Researcher: The target is a bacterial DUF3301 domain-containing protein, or possibly one domain of it: MLNYIVFFLIVGLIWYWWNSISAYEIAYKKAKAACGRLELQFLDDTLDVIKFRLVRHPHGYMQISRVYEFEFSSDGNSRYKGYVTLHGQKYEHIDMDAYRIEEKEV
The starting antibody Fv is: VH: QVQLQQSGAEVKKPGSSVKVSCKASGGTFGSYPISWVRQAPGQGLEWMGGILVIIGKANYAQKFQGRVTITADESTSTAYMELSSLRSEDTAVYYCAQRADEYDPLAYWGKGTLVTVSS VL: SYVLTQPPSASGTPGQRVAISCSGSNSYIGKEPIHWYQQLPGAAPKLLIYSNSNRASGVPDRFSGSNSGTSASLAISRLQSEDEADYYCAARILLLSSWVFGGGTKVTVL

Modelled complex:
């Protein structure tokens, strides 16, 4: 009895780890792509989950919602924050803090 | 499917503040940002700010920075917009709006709350 | 800083095609998806077109949208009297974490 409980806990932890890695990779790709399109420097080692919770999908089932925080820079000296929201393995939303780009004089 | 119910019309004096509520029903309150958009009589739509409810992060249009506070209460599925230091120019209909699912624009709109600022 | 510009008015007779332009003040803003809203007199705005060209649920196929870079267009073919309304373009500006609405276009059916 106890051995089966421990076994299923280990299997559950491995599954959770796999799902967390997959979600991280999706969030990473989306954050990097957004920064690239906007000609901003994505700070590679800054993507981290800051919140998760169970939410109800419109079709009735439950899924894990995760918000990842990342940092980016426009000039290499300033650091700004952005946020990527996933529901399960699905990218849903990206948000970036307001910032000012220094305009270059002609 | 998502319905946004707003609080009733208000009449306010200059210099006071107003807090408009927006209660969501139909299931996605915590998942998508909620925005506040106002429309003065005979004028166009003006975005005031919004809130990413899951982390409680609000963003404001520069015009309203310092006067507007947007908050949310997940337990009641209700967002709030508070506008302080009211002037007659703030007389407008205030809408709340929320993104639809994956197709991202402000698809669900409340019916609006008329706020009249007069002495 | 980010502005969406629309003509203040447009008109047509029933059956005609009316087009409304929406241009950005910055060429990069034209790479954000443009959405279109209809506001009938006395009503809240209603989503018509999202992500440049996709019709929202229940919107007749006579409404269409396009985006050519820094400029987007809403076209109303086979204009009908119930199409008399204000029309707004809108975009979410990711760099500002904000929404911007155009000034609106009043469509009159003659």
């Amino acid at each position: 009895m106890l051995n089966y409980i421990v076994f299923f806990l280990i299997v559950g932890l491995i599954w959770y780890w796999w799902n967390s890695i997959s979600a991280y990779e999706i969030a990473y790709k989306k954050a990097k792509a957004a920064c690239g399109r906007l000609e901003l420097q994505f700070l590679d080692d800054t993507l981290d989950v800051i919140k998760f919770r169970l939410v109800r999908h419109p079709h009735g089932y439950m899924q894990i919602s995760r918000v990842y925080e990342f940092e980016f820079s426009s000039d290499g000296n300033s650091r700004y924050k952005g946020y990527v929201t996933l529901h399960g393995q699905k990218y849903e939303h990206i948000d970036m803090d307001a910032y000012r780009i220094e305009e270059k004089e002609v | 499917q998502v319905q946004l119910q707003q609080s009733g019309a208000e009449v306010k004096k200059p210099g006071s503040s107003v807090k408009v509520s927006c209660k969501a029903s139909g299931g996605t309150f915590g998942s998508y940002p909620i925005s506040w958009v106002r429309q003065a009589p005979g004028q166009g739509l003006e975005w005031m700010g919004g809130i990413l409810v899951i982390i409680g992060k609000a963003n404001y249009a520069q015009k309203f920075q310092g006067r507007v506070t947007i908050t949310a209460d997940e337990s009641t599925s209700t967002a709030y917009m508070e506008l302080s230091s009211l002037r007659s120019e703030d007389t407008a209909v205030y809408y709340c709006a929320q993104r639809a699912d994956e197709y991202d624009p402000l698809a669900y709109w409340g019916k609006g709350t008329l706020v009249t600022v007069s002495s | 800083s980010y502005v969406l510009t629309q003509p203040p008015s447009a008109s047509g007779t029933p059956g005609q095609r009316v087009a409304i332009s929406c241009s950005g003040s910055n060429s990069y803003i034209g790479k954000e998806p443009i959405h279109w809203y209809q506001q009938l007199p006395g009503a809240a705005p209603k989503l018509l077109i999202y992500s440049n060209s996709n019709r929202a649920s229940g919107v007749p196929d006579r409404f269409s949208g396009s985006n050519s870079g820094t400029s987007a267009s809403l076209a109303i073919s086979r204009l009908q009297s119930e199409d008399e309304a204000d029309y707004y373009c809108a975009a979410r500006i990711l760099l500002l974490s904000s929404w911007v609405f155009g000034g609106g276009t009043k469509v009159t059916v003659l």
How does it sit?

Modeller: Structures and outcomes here are all predictions, with no measured affinities behind them. Numbering runs sequentially along each chain. Antibody residues are marked VH or VL, and the rest are the target's.

The Fv lies across the target's strands. In CDR-H2, VH I54 and I55 cover V67, while VH K57 pairs with D97. VH P33 rests on H93, and VH E102 pairs with K90. In CDR-L3, VL R92 forms a salt bridge with D95, and VL L94 and L95 reach helical L38. This is our first template, the best design so far.

Researcher: What do VH S31V and VL R92Y do?

Modeller: They are predicted to be neutral, so the template stays. The CDR-H1 valine keeps serine's contact with H87 and adds V55. Tyrosine leans on H93, giving up arginine's bonds to D95 and the I94 backbone. VH K57 picks up D95, which may compensate.

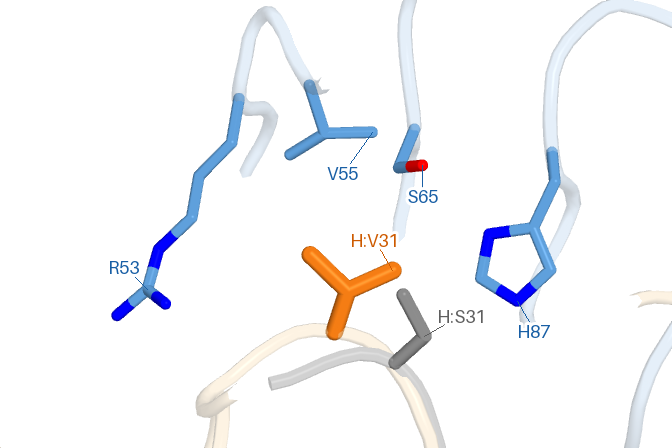
VH S31V near the target's V55 and H87, with the old side chain gray, the new one orange and target residues blue. Only one of the repeated predictions is pictured each time, with dashes for its possible hydrogen bonds; only those that persist from model to model count as bonds in the text.

Researcher: And VL R92Y with VL L94M?

Modeller: The modelled interface holds level, and neither is kept. Tyrosine now hydrogen-bonds to D95, perhaps partly replacing the salt bridge. Methionine retains leucine's contacts with L38 and I94, but not with D95 or M96.

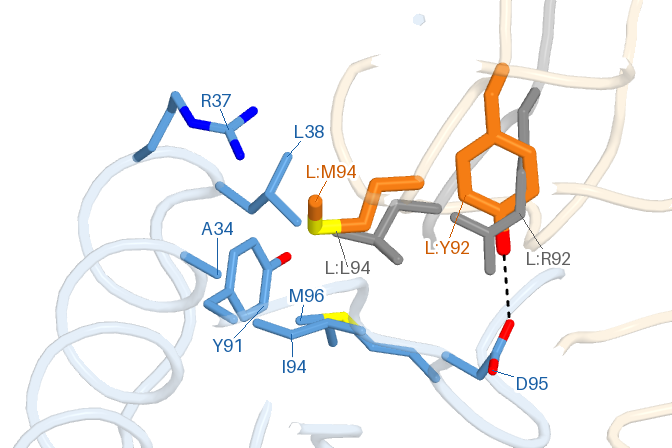
VL L94M and R92Y beside the target's L38, I94, D95 and M96.

Researcher: What about VH P33S, VH E102Y and VL R92Y?

Modeller: The calculation disfavors them, and we drop them. No reliable pose emerges, so new contacts cannot be read. Since VL R92Y is tolerated in the earlier designs, suspicion falls on losing the proline against H93 or the CDR-H3 charge facing K90.

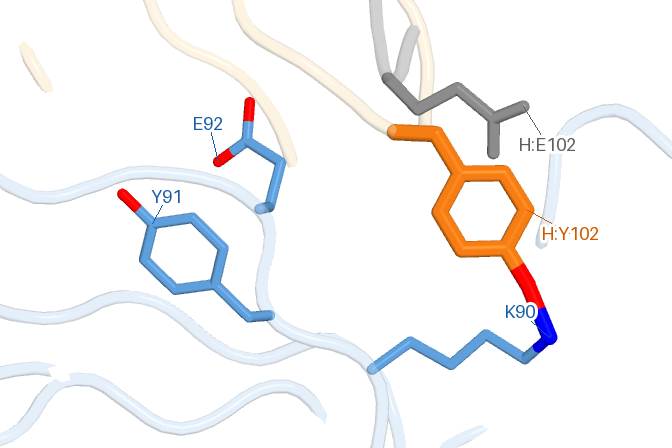
VH E102Y with the target's K90, Y91 and E92.

Researcher: How do VH L52T and I54E fare in CDR-H2?

Modeller: They are predicted to be neutral and are not adopted. VH position 52 only grazes H93 and D95 with either residue. Glutamate loses isoleucine's packing on K51 and V67, but hydrogen-bonds to S65, H87 and H93. This mixed surface seems to accept polar bonds in exchange for hydrophobic contact.

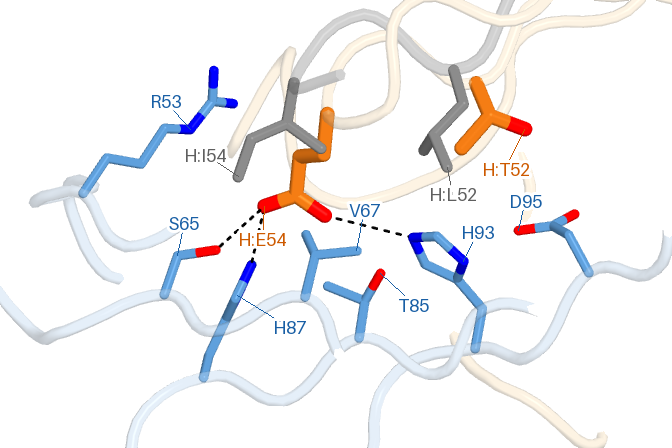
VH I54E and L52T among the target's R53, S65, V67, H87 and H93.

Researcher: What happens with VH A58T, VH D101S and VL L94M?

Modeller: The modelled interface improves, making this the template. VH position 58 has no lasting target contact before or after. Serine, like aspartate, only brushes E92, but removing a negative charge there may ease repulsion. Methionine keeps I94 and M96 while leaving L38 and D95. No change can be credited separately.

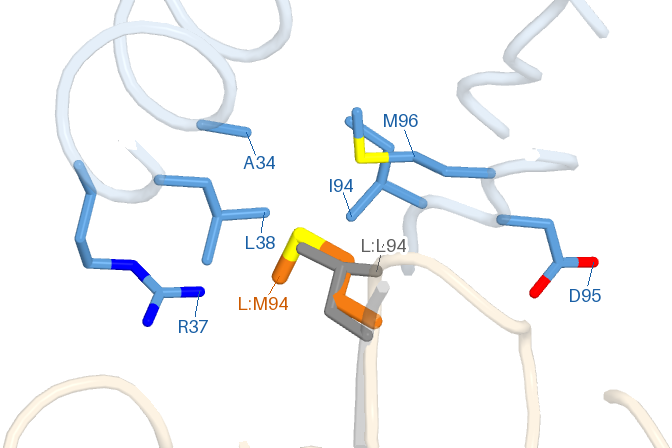
VL L94M near the target's L38, I94 and M96.

Researcher: Then VH S31V, VH Y32H and VL L96F?

Modeller: These are predicted to be beneficial and carry forward. Valine packs on E92, where serine bonded to H87. Histidine trades tyrosine's contacts with H87 and E92 for a hydrogen bond to H93. Phenylalanine lies on A98 instead of Y99, and VH R99 gains a salt bridge with D95. The gain may come from resettling along this stretch of the target.

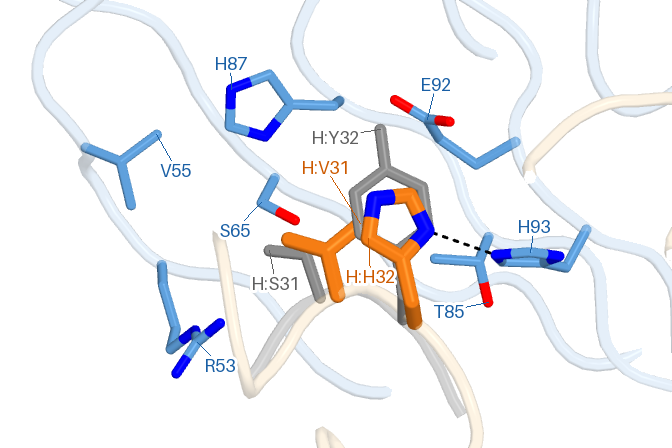
VH S31V and Y32H near the target's H87, E92 and H93.

Researcher: What of VH K57M, VH E102F and VL F96L?

Modeller: The modelled interface deteriorates sharply, with no dependable pose, so the template stands. Methionine cannot reproduce lysine's salt bridge with D97, phenylalanine adds hydrophobic bulk near E92, and leucine removes the ring on A98. Any of these could contribute.

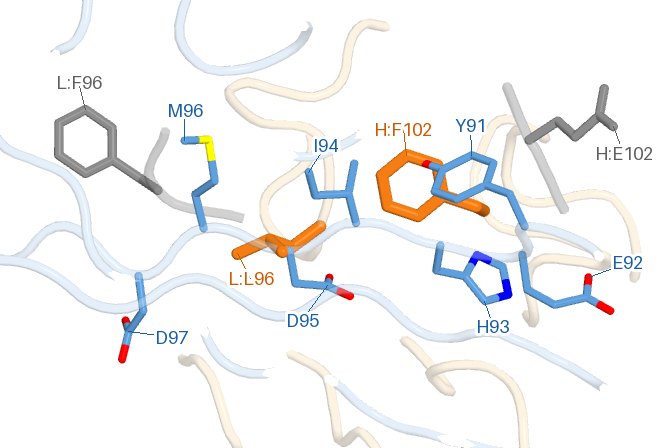
VL F96L and VH E102F laid onto the template's pose, with the target's Y91 through D97.

Researcher: Suppose we make VH S101E and VL R92E.

Modeller: That is predicted to be strongly deleterious, and we discard it. VH E101 finds a salt bridge with K90, where serine rested on E92. VL E92 loses arginine's bonds to I94 and D95 and merely skims H93, while VH R99 also lets go of D95. Adding acids to an already acidic patch plausibly costs more than the new pair returns.

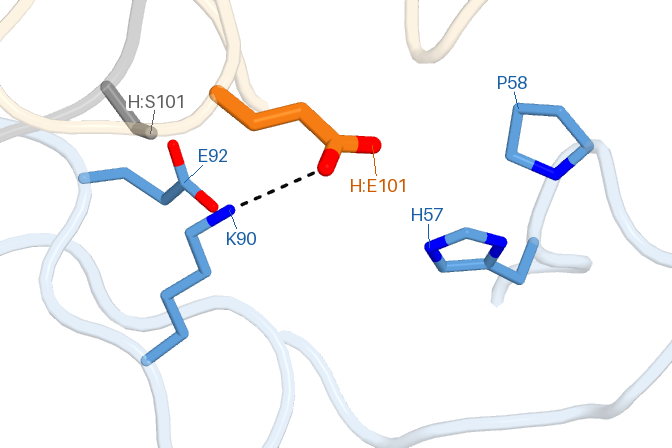
VH S101E near the target's K90 and E92, with the old binder laid onto the new pose.

Researcher: And VH G30W, VH I55F and VL S97I?

Modeller: The calculation heavily disfavors them, so none is retained, and the pose is uncertain. Glycine lies at the rim near R53, and VH I55 nestles among I50, K51, V67 and Y83, so large rings might crowd either spot. VL I97 also lacks the hydroxyl that bonds to the M96 backbone.

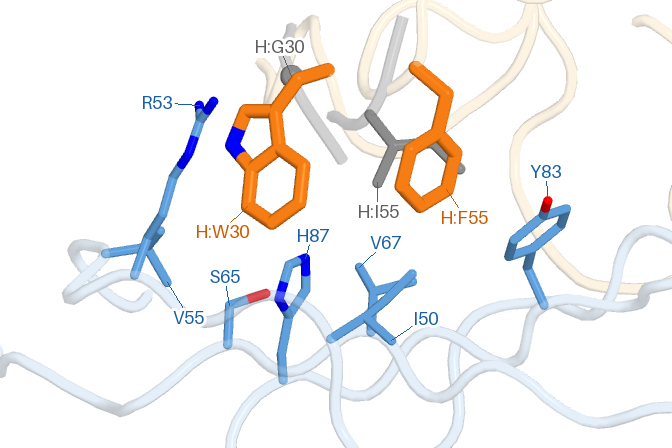
VH I55F and G30W near the target's I50, R53, V67 and Y83.

Researcher: How about VH D104S, VL R92S and VL F96L?

Modeller: The modelled interface deteriorates greatly, and the template remains. With no trustworthy pose, we know only what is at stake: aspartate's hydrogen bond to H93, arginine's hold on I94 and D95, and phenylalanine's contact with A98. The shorter serines may simply not reach.

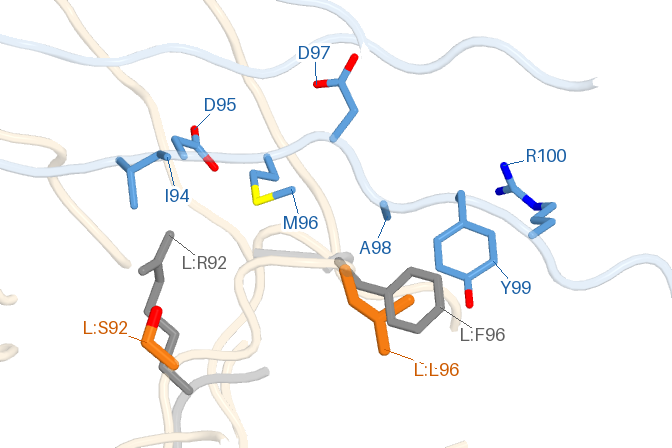
VL F96L and R92S along the target's I94 through R100.

Researcher: What comes of VH P33S with VH A100S?

Modeller: The pair is predicted to be deleterious and is set aside. Serine loses proline's packing on H93, while VH position 100 stays marginal, brushing E92 instead of H93. Neighbouring VH V31 and H32 lose their contacts with E92 and H93 too, suggesting that proline helps position CDR-H1.

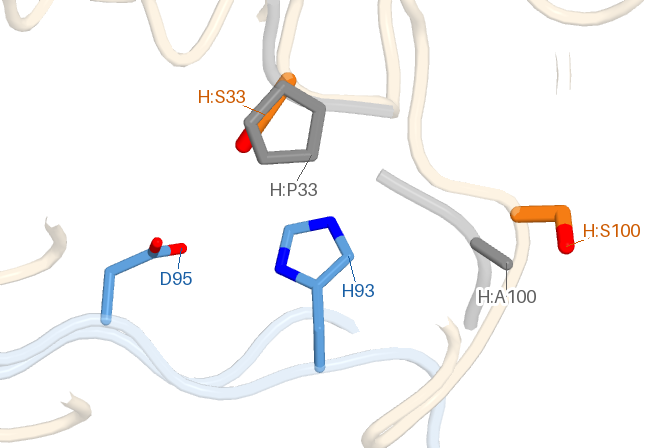
VH P33S and A100S near the target's H93 and D95.

Researcher: And VH P33I, VH S101D and VL F96W?

Modeller: The calculation strongly disfavors these, giving no credible pose, and we keep the template. Isoleucine lacks the rigid ring that meets H93, aspartate restores a negative charge beside E92, and tryptophan needs more room at A98. Their effects cannot be separated.

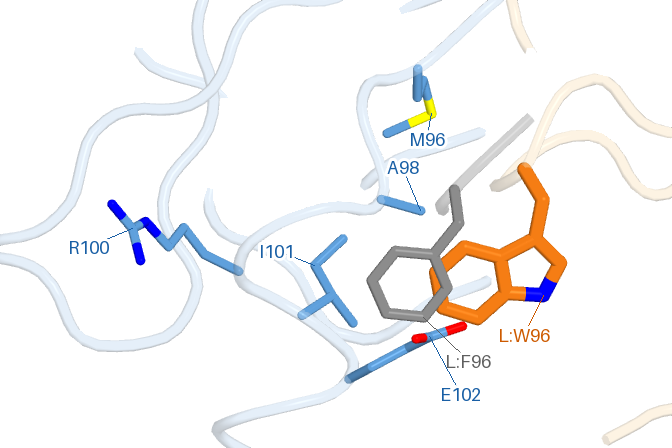
VL F96W near the target's M96, A98, R100 and I101.

Researcher: What about VH S101A, VH E102I and VL S97L?

Modeller: They are predicted to be highly deleterious and go no further. The pose is again unresolved. Both VH changes remove polar groups near E92, and leucine cannot make serine's side-chain hydrogen bond to the M96 backbone. That may leave target polar groups without partners.

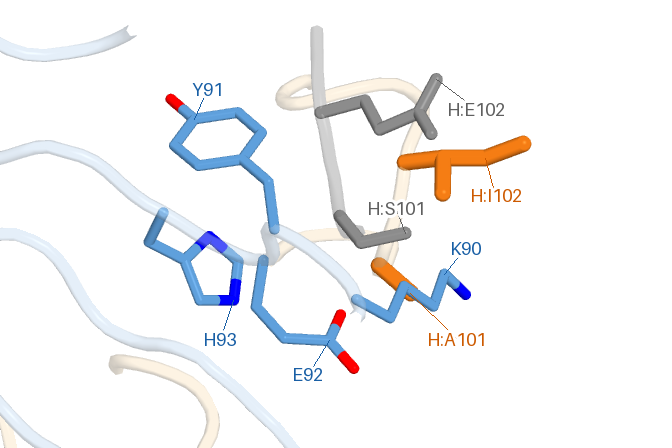
VH E102I and S101A laid onto the template's pose, beside the target's K90 through H93.

Researcher: How do VH G56D and VL L95Q compare?

Modeller: The calculation favors them, and both enter the template. VH position 56 stays clear of the target. Leucine packed on F72 and A98 and made a backbone bond with A98. Glutamine shifts that bond to Y99 and packs on Y99 and I101. This new alignment along the target's loop may explain the gain, though an indirect effect of the aspartate is possible.

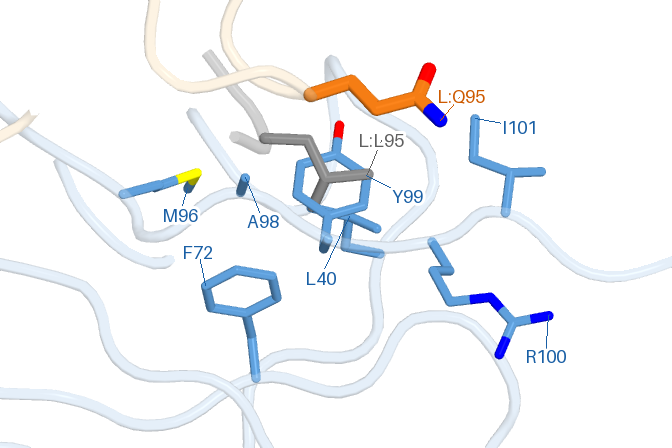
VL L95Q with the target's F72, A98, Y99 and I101.

Researcher: What do VH G26I, G27R and R99M give?

Modeller: The modelled interface is essentially unchanged, so they are not carried forward. Both glycines only graze P58. Isoleucine makes no steady contact, whereas the new arginine packs on P58 and bonds through its backbone to H87. Methionine exchanges the D95 salt bridge for packing on H93. Gains and losses appear to balance.

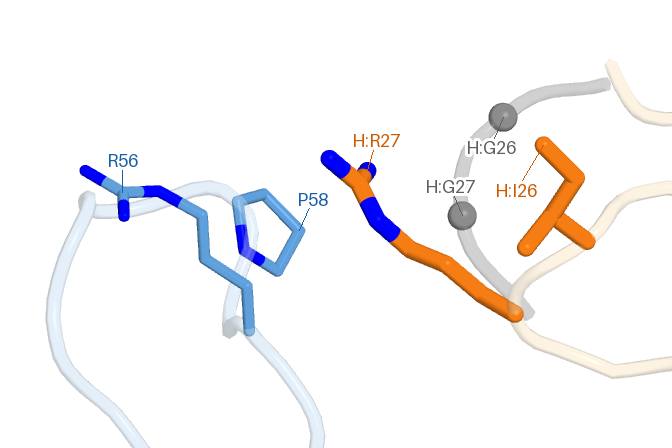
VH G27R and G26I near the target's R56 and P58.

Researcher: And VH T28S, G30S and L52I?

Modeller: The modelled interface improves, and this becomes the template. The serines lightly touch the rim around V55, where their predecessors had no steady contact. Isoleucine packs on D95, which leucine only skimmed, and VH H32 and D104 regain hydrogen bonds to H93. A closer fit is plausible, but the credit is shared.

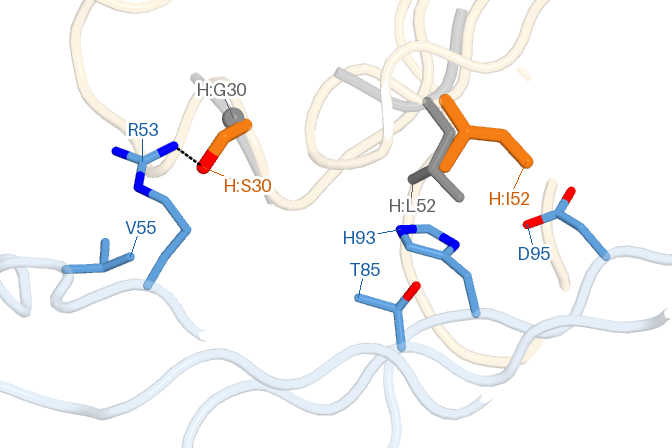
VH L52I and G30S near the target's V55, H93 and D95.

Researcher: What about VL Y28K, R92Y and Q95L?

Modeller: A large deterioration is predicted, so the template holds. VL position 28, in CDR-L1, stays off the target. Tyrosine hydrogen-bonds to D95 but loses the salt bridge and the I94 bond. Leucine still packs on Y99 and I101, without glutamine's hydrogen bonds to the Y99 backbone. VH H32 and D104 also release H93. Given the earlier tolerance of VL R92Y, the lost glutamine may matter, though the background differs.

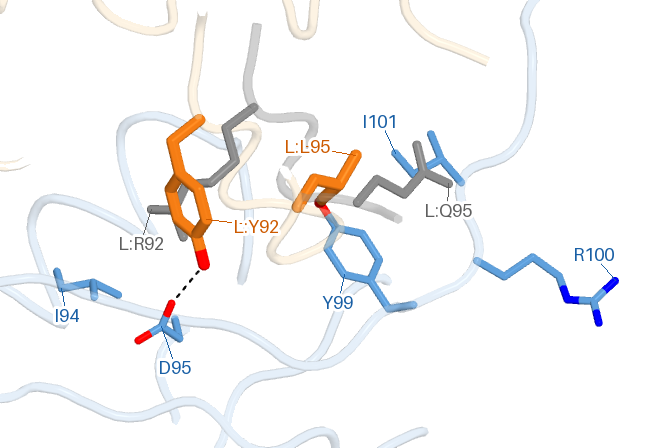
VL Q95L and R92Y beside the target's I94, D95, Y99 and I101.

Researcher: Which design is best overall?

Modeller: It combines VH T28S, G30S, S31V, Y32H, L52I, G56D, A58T and D101S with VL L94M, L95Q and L96F. The calculation favors it greatly over the start, with a confidently modelled interface: VH: QVQLQQSGAEVKKPGSSVKVSCKASGGSFSVHPISWVRQAPGQGLEWMGGIIVIIDKTNYAQKFQGRVTITADESTSTAYMELSSLRSEDTAVYYCAQRASEYDPLAYWGKGTLVTVSS VL: SYVLTQPPSASGTPGQRVAISCSGSNSYIGKEPIHWYQQLPGAAPKLLIYSNSNRASGVPDRFSGSNSGTSASLAISRLQSEDEADYYCAARIMQFSSWVFGGGTKVTVL

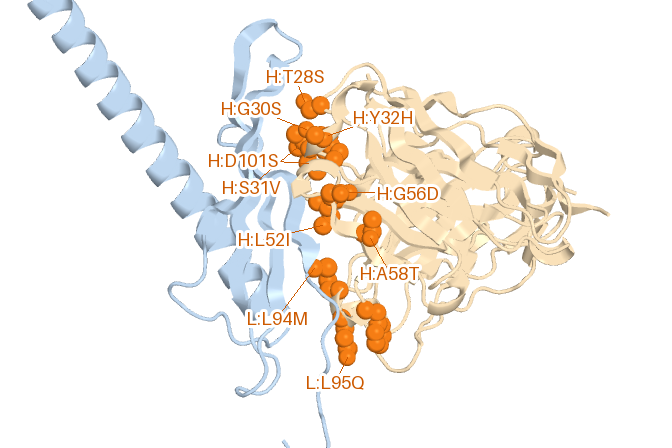
The final complex, with the target pale blue, the binder pale orange and side chains that differ from the start as orange spheres.

Researcher: So what does this target want from a binder?

Modeller: The predictions favor close pairing along E92 through I101. Around H93, that means VH P33 for packing, with VH H32 and D104 for hydrogen bonds. Positive side chains meet the acids: VL R92 and VH R99 at D95, and VH K57 at D97, although either arginine can be replaced in some combinations. Polar VL S97 and Q95 engage the backbone of M96 and Y99.

Moderately sized hydrophobic residues suit the flanks, with VH I54 and I55 over V67 and VL M94 against L38 and M96. At the edges, VH E74 pairs with R53 and VL E32 with R37.

The predictions disfavor designs that replace VH P33, put an acid back at VH 101, make VH 102 or VL 97 hydrophobic, or add large rings at VH 30 and 55. Each of these comes bundled with other changes, so they are patterns to avoid rather than isolated effects.